Side-chain replacements in a minibinder against a carboxymuconolactone decarboxylase family protein

The target is a carboxymuconolactone decarboxylase family protein from Acinetobacter.

Target sequence: MLEFSHPYDSSIPSFEQVSDQLNALAPGMDHLIKGFVFGQIYTREGLDNQQRILITLSSLVSLGAEKQLNLYINNALNVDVSPRQIIETFVHLIPYIGFPRVLNALTVTQEVFKQRSITAE

Starting binder: SKEPQYSLKDQQKIQKEVFKEYKELRKKGKFTAEEFADEAFKIIGRVLKKYAKKKEPTEDSFSFVEAIIIFVLLAAESYGEYVRKQ

Folding the sequences together gives this model.
Amino acid sequence: MLEFSHPYDSSIPSFEQVSDQLNALAPGMDHLIKGFVFGQIYTREGLDNQQRILITLSSLVSLGAEKQLNLYINNALNVDVSPRQIIETFVHLIPYIGFPRVLNALTVTQEVFKQRSITAE
Amino acid sequence: SKEPQYSLKDQQKIQKEVFKEYKELRKKGKFTAEEFADEAFKIIGRVLKKYAKKKEPTEDSFSFVEAIIIFVLLAAESYGEYVRKQ
Repeated sequence: MLEFSHPYDSSIPSFEQVSDQLNALAPGMDHLIKGFVFGQIYTREGLDNQQRILITLSSLVSLGAEKQLNLYINNALNVDVSPRQIIETFVHLIPYIGFPRVLNALTVTQEVFKQRSITAE
Repeated sequence: SKEPQYSLKDQQKIQKEVFKEYKELRKKGKFTAEEFADEAFKIIGRVLKKYAKKKEPTEDSFSFVEAIIIFVLLAAESYGEYVRKQ
């Protein structure tokens, strides 16, 4: 449990209270995520999950968020985005965000592929 | 800090377990967004507890907060896929 009771008692937080941790970041974050992200953003028509994941990957590369990128590359592979599609998505970004960000992203990508024993063609 | 850490090497196992649980959750019937999110949050907490390590942060690890943020958003993707296929 990750209540903010830590400042006022000696209890060890429980890992089972994701909502409490979200609300510790900002009041009402739990409800914002459940109602807006789950209820309104991800239920919209027009994009399938593979398209949404490619958009997310592109955003993370642009931000340089390597830990999140690693996690989301694995998610893409889990929903049948091909290794080649991931590579080509990142290559496509070069004219817009430059080589350094993209080369770093491809390095993270190859680490994930190696861990999963994937050889992209 | 003694905050729980998760190894990047375990990340694929964690995601596989979480996704399996999300798929089983969807079989139990219709959920509102809030109901699905509540159950998904329980799944995330339980799975992360299994992989928690008492170690200092490194470049090859991620924190409980980092894990929550990512896996909550992945649950939203799973819910959205379910709703759109109905």

All structures and changes in binding described here are computed predictions, not laboratory measurements.

Trial 1. P4V+A76W replaces a loop proline that rests on target F15 and a helix 3 alanine that sits against target F38 and Y42. The modelled interface deteriorates, and the binder can no longer be placed reliably. Tryptophan may be too bulky for the alanine's space, though the loop replacement could also contribute.

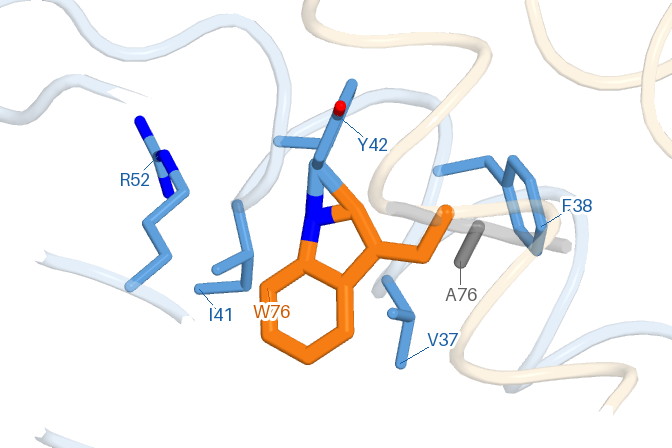
A76W near target F38 and Y42, with the old side chain gray, the new one orange and target residues blue. The close-ups each come from a single predicted structure, whose polar contacts are dashed; the text counts only contacts that most of the models share.

Trial 2. In A52M+E77M, loop residue A52 only grazes target F15, whereas E77 in helix 3 lies against target Y42 and I53 and has a backbone hydrogen bond with N49. The pair is expected to hurt greatly. No dependable binding arrangement remains, possibly because the site around target N49 calls for a polar group that methionine lacks.

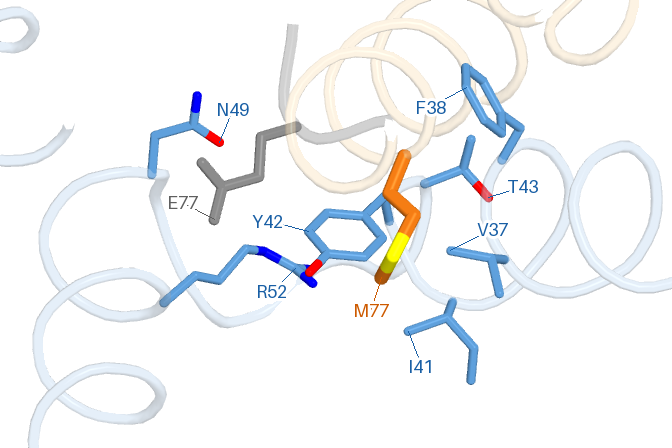
E77M with target Y42, N49 and R52.

Trial 3. P4I+L73H changes the proline on target F15 and a helix 3 leucine that brushes target V37, Y42 and Y72. The modelled interface is essentially unchanged, and the parent sequence stays. Binder I4 meets target S11, I12 and P13, while H73 hydrogen-bonds to target Y42. The cost of taking histidine out of water may offset that new bond.

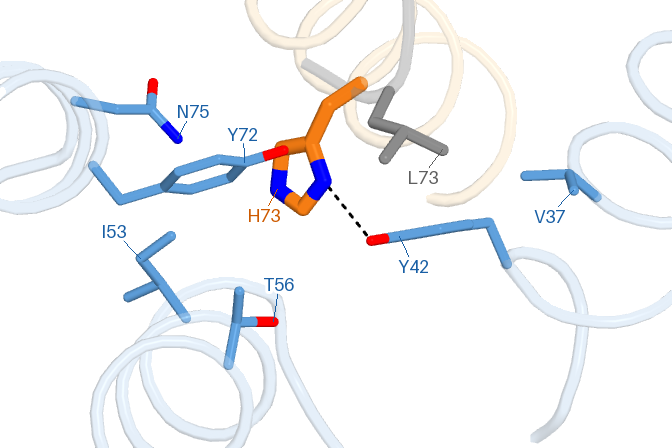
L73H with target V37, Y42 and Y72.

Trial 4. F64L+E77L alters helix 3 at F64, which touches target F15, and at E77, beside target Y42, N49 and I53. The modelled interface deteriorates sharply, leaving the binder's position uncertain. Together with trial 2, this suggests that a nonpolar side chain suits position 77 poorly, although neither trial isolates it.

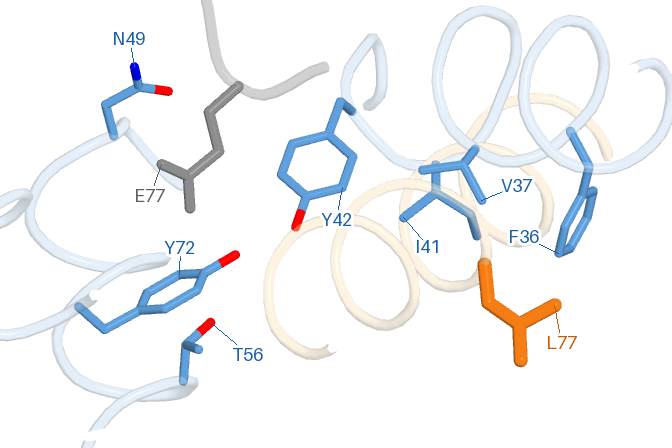
E77L with target Y42, N49 and Y72.

Trial 5. L8S+F41N replaces a helix 1 leucine next to target N70 and a helix 2 phenylalanine nestled among target V18, S19, L22, K34 and F38. These replacements are expected to hurt badly, and no trustworthy complex emerges. Losing F41 is the likelier cause, since a small polar amide cannot fill a largely hydrophobic site as an aromatic ring does.

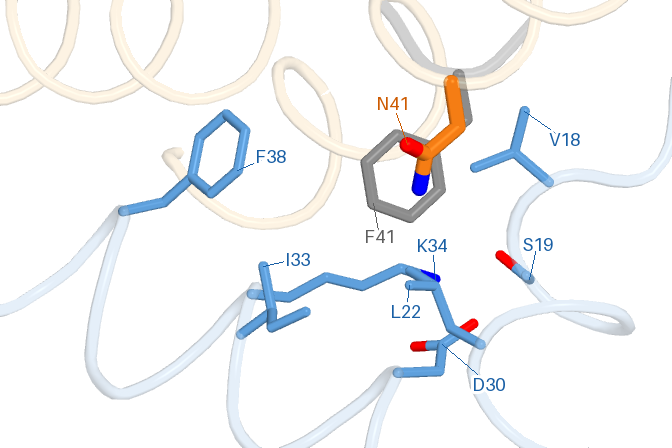
F41N with target V18, L22, K34 and F38.

Trial 6. In Q11L+V72Q, the helix 1 glutamine touches target L71 and hydrogen-bonds to N74, and the helix 3 valine leans on target F38. The modelled interface deteriorates severely, with no settled placement. Glutamine at position 72 plausibly brings an amide against a nonpolar surface that cannot satisfy its hydrogen bonds.

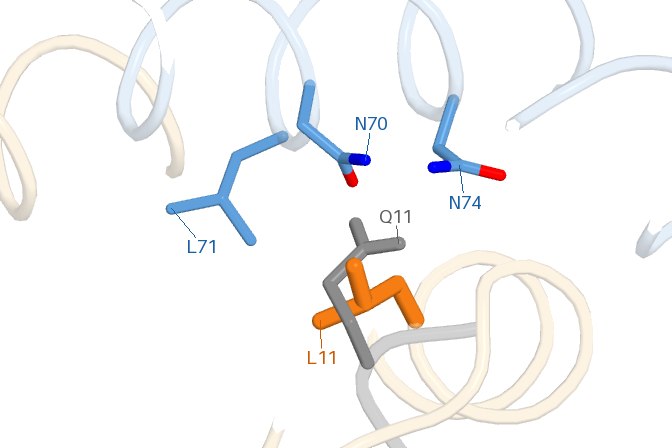
Q11L with target N70, L71 and N74.

Trial 7. K49F+V65T+V72I+E77Q spans helices 2 and 3. K49 forms a salt bridge with target E16, V65 skims target Q21 and L25, V72 touches target F38, and E77 adjoins target Y42, N49 and I53. The modelled interface improves, and this variant becomes the parent sequence. F49 rests on target P13, T65 hydrogen-bonds to target Q21, I72 reaches target V18 and L22 as well as F38, and Q77 keeps the glutamate's neighbours. Fuller hydrophobic packing and a neutral but polar residue 77 may both contribute, but their effects cannot be separated.

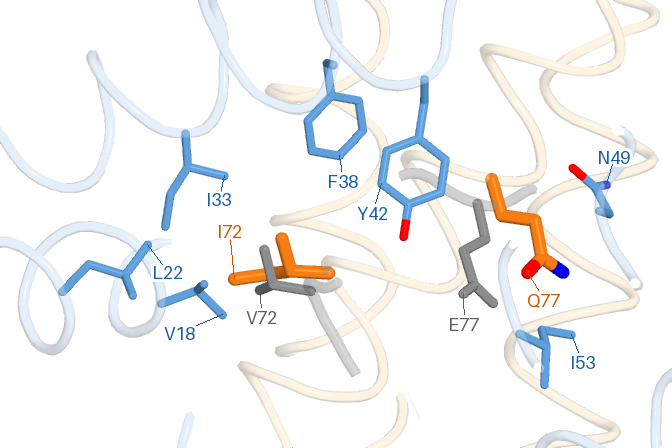
E77Q and V72I with target V18, L22, F38, Y42, N49 and I53.

Trial 8. Y6F+F41W+K42L+G45Q changes a loop tyrosine with no lasting target contact and part of helix 2. There F41 sits among target V18, L22, K34 and F38, K42 touches target F15, and G45 grazes target P13 and V18. The set is expected to hurt. W41 contacts target S14 and F15 instead of the former site, L42 and Q45 make only glancing contacts, and binder I44 loses target V18. The added bulk may shift the helix.

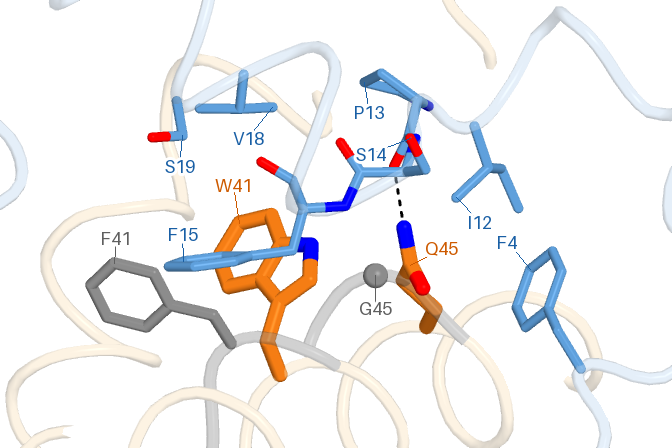
F41W and G45Q with target F4, S14, F15 and V18.

Trial 9. K42L+R84I replaces the lysine on target F15 and a helix 3 arginine that hydrogen-bonds to target N49 and the Y42 backbone, close to the positive R52. The modelled interface deteriorates. L42 still touches target F15, while I84 lies on target T43 without those bonds. Their loss may outweigh any relief of charge repulsion, though K42L, also present in trial 8, could share the blame.

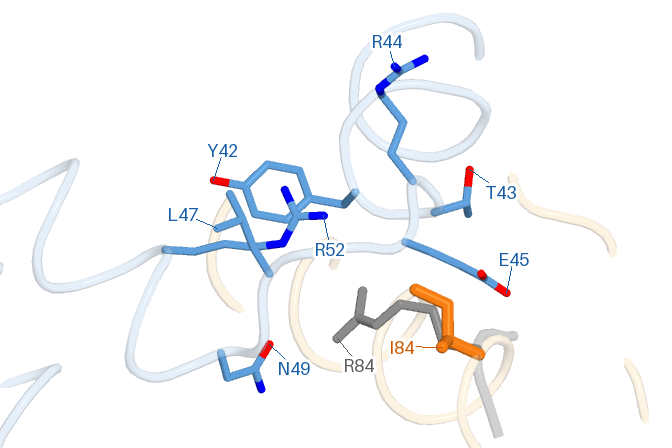
R84I with target Y42, T43, N49 and R52.

Trial 10. L8Q+Q11L swaps side chains in helix 1, where L8 now touches target L71 and Q11 touches target L71 and N74. The swap is expected to help, and both replacements enter the parent sequence. Q8 hydrogen-bonds to target N70, L11 lies against target L71, and binder Q12 gains hydrogen bonds to target N70 and Q115. Pairing leucine with leucine is a plausible benefit. Because Q11L is tolerated here, V72Q looks the likelier cause in trial 6.

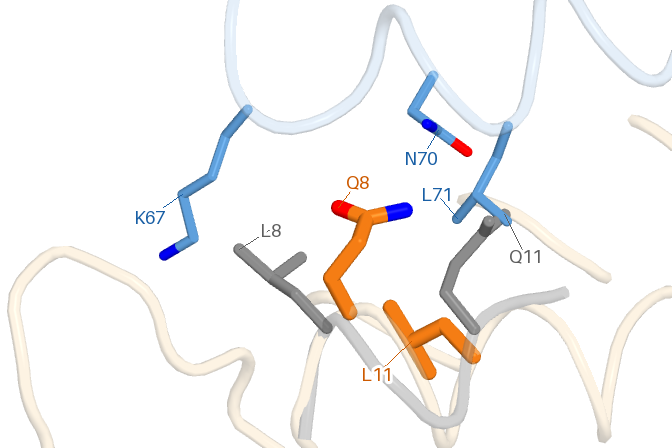
Q11L and L8Q with target K67, N70 and L71.

Trial 11. A37V+I72Q+Q77L+Y79F involves A37, I72 and Y79, which all touch target F38, and Q77, which hydrogen-bonds with target N49 and N75. The modelled interface deteriorates drastically, and its contacts cannot be read reliably. A polar residue 72 and a nonpolar residue 77 are both suspects from earlier trials, so little can be inferred about the other replacements.

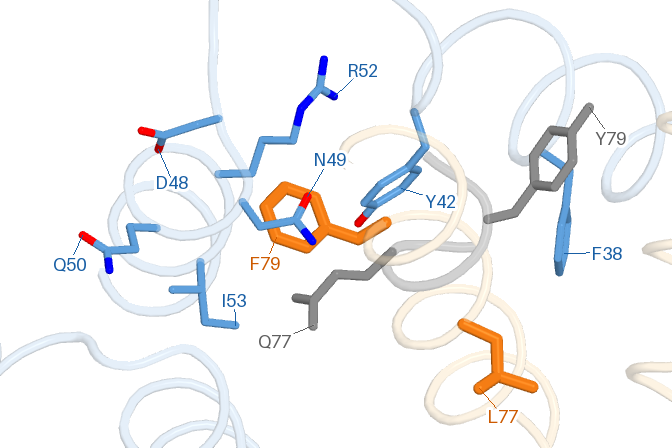
Y79F and Q77L with target F38, Y42, N49 and I53.

Trial 12. In R46H+F62D, the helix 2 arginine has no persistent target partner, while the loop phenylalanine lies along target K67. The pair is expected to hurt severely, leaving no credible placement. Although aspartate might pair with lysine, the ring's packing against the lysine's hydrocarbon stem may matter more. An effect of R46H cannot be excluded.

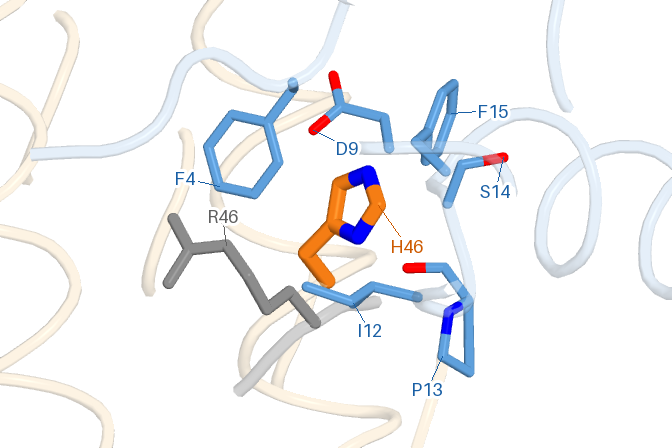
R46H with target P13, S14 and F15.

Trial 13. Q8L+L74E replaces the glutamine bonded to target N70 with the original leucine and changes a helix 3 leucine beside target N75. The modelled interface improves, and both are carried into the parent sequence. L8 covers target N70 and L71, while E74 stays against target N75. Glutamate may suit that polar neighbour, although no new hydrogen bond appears. Glutamine at position 8 seems dispensable.

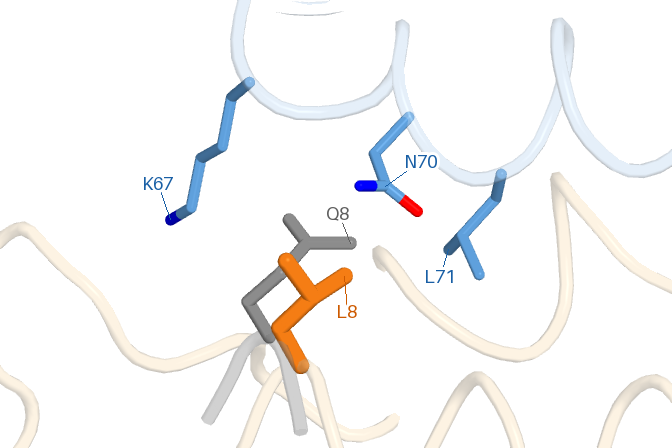
Q8L with target K67, N70 and L71.

Trial 14. Q5E+K16R alters a loop residue and a helix 1 residue, neither in regular contact with the target. The modelled interface holds level, and the parent sequence is retained. The new side chains also find no steady partner, which probably explains the indifference.

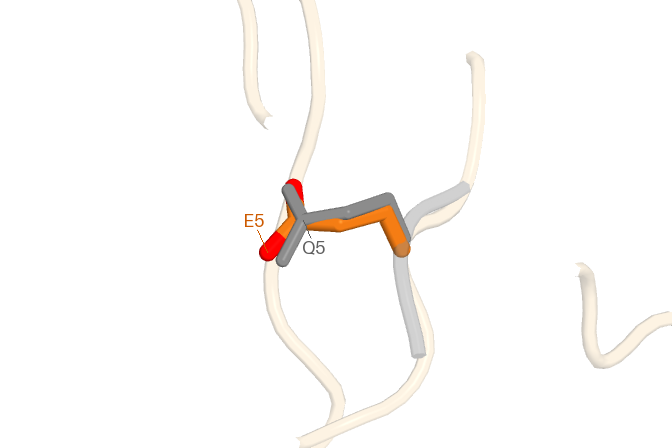
Q5E, with no target residue near enough to be drawn.

Trial 15. In D38E+R46N+Y51F+V83A, D38 forms a salt bridge with target K34, R46 brushes target F15, Y51 has no consistent partner, and V83 touches target T43. The set is expected to make little difference and is not kept. N46 hydrogen-bonds to target S14 and rests on F15, while E38 and A83 scarcely reach their former partners. Gains and losses may cancel.

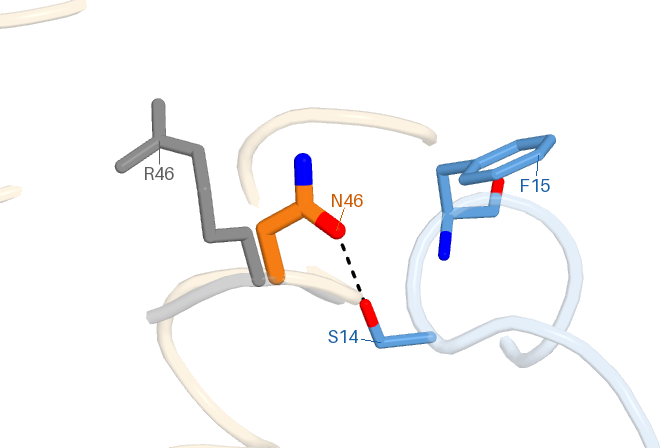
R46N with target S14 and F15.

Trial 16. Q5E+F64L changes the unengaged loop glutamine and the phenylalanine now lying on target V18 and Q21. The modelled interface is about the same, so the parent sequence stands. L64 retains target Q21, though binder T65 loses its hydrogen bond there. The ring appears unnecessary here, which points to E77L as the main problem in trial 4.

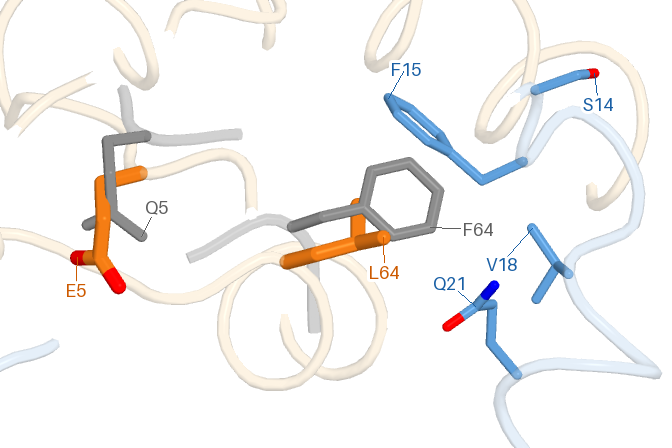
F64L and Q5E with target F15, V18 and Q21.

The best design comes from trial 13 and differs from the start by Q11L+K49F+V65T+V72I+L74E+E77Q. Its interface is confidently modelled and predicted to be far better than the original.

Final binder: SKEPQYSLKDLQKIQKEVFKEYKELRKKGKFTAEEFADEAFKIIGRVLFKYAKKKEPTEDSFSFTEAIIIFILEAAQSYGEYVRKQ

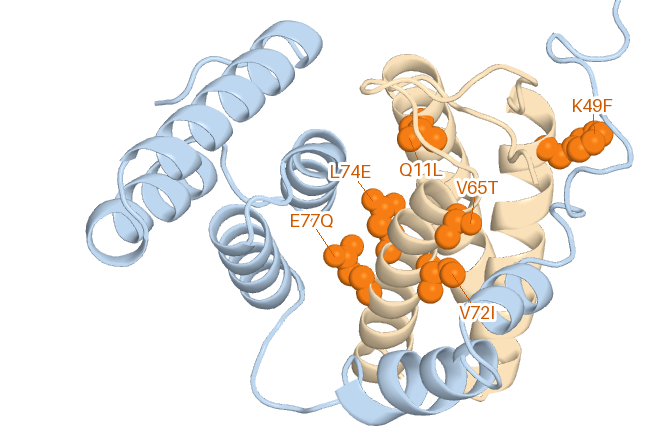
The final complex, with the target pale blue, the binder pale orange and side chains that differ from the start as orange spheres.

The predictions favor a hydrophobic core against target V18, L22 and F38, with phenylalanine at binder position 41, isoleucine at 72 and a small residue at 76. Around target K67, N70 and L71, they favor leucines at binder positions 8 and 11 and phenylalanine at 62. Near target Y42, N49 and N75, they favor polar side chains: glutamate at binder position 74, glutamine at 77 and a hydrogen-bonding arginine at 84.

The choices to avoid appear to be polar residues at binder positions 41 and 72, tryptophan at 41 or 76, aspartate at 62, and nonpolar residues at 77 or 84. Since every trial combines replacements, each of these preferences remains an inference.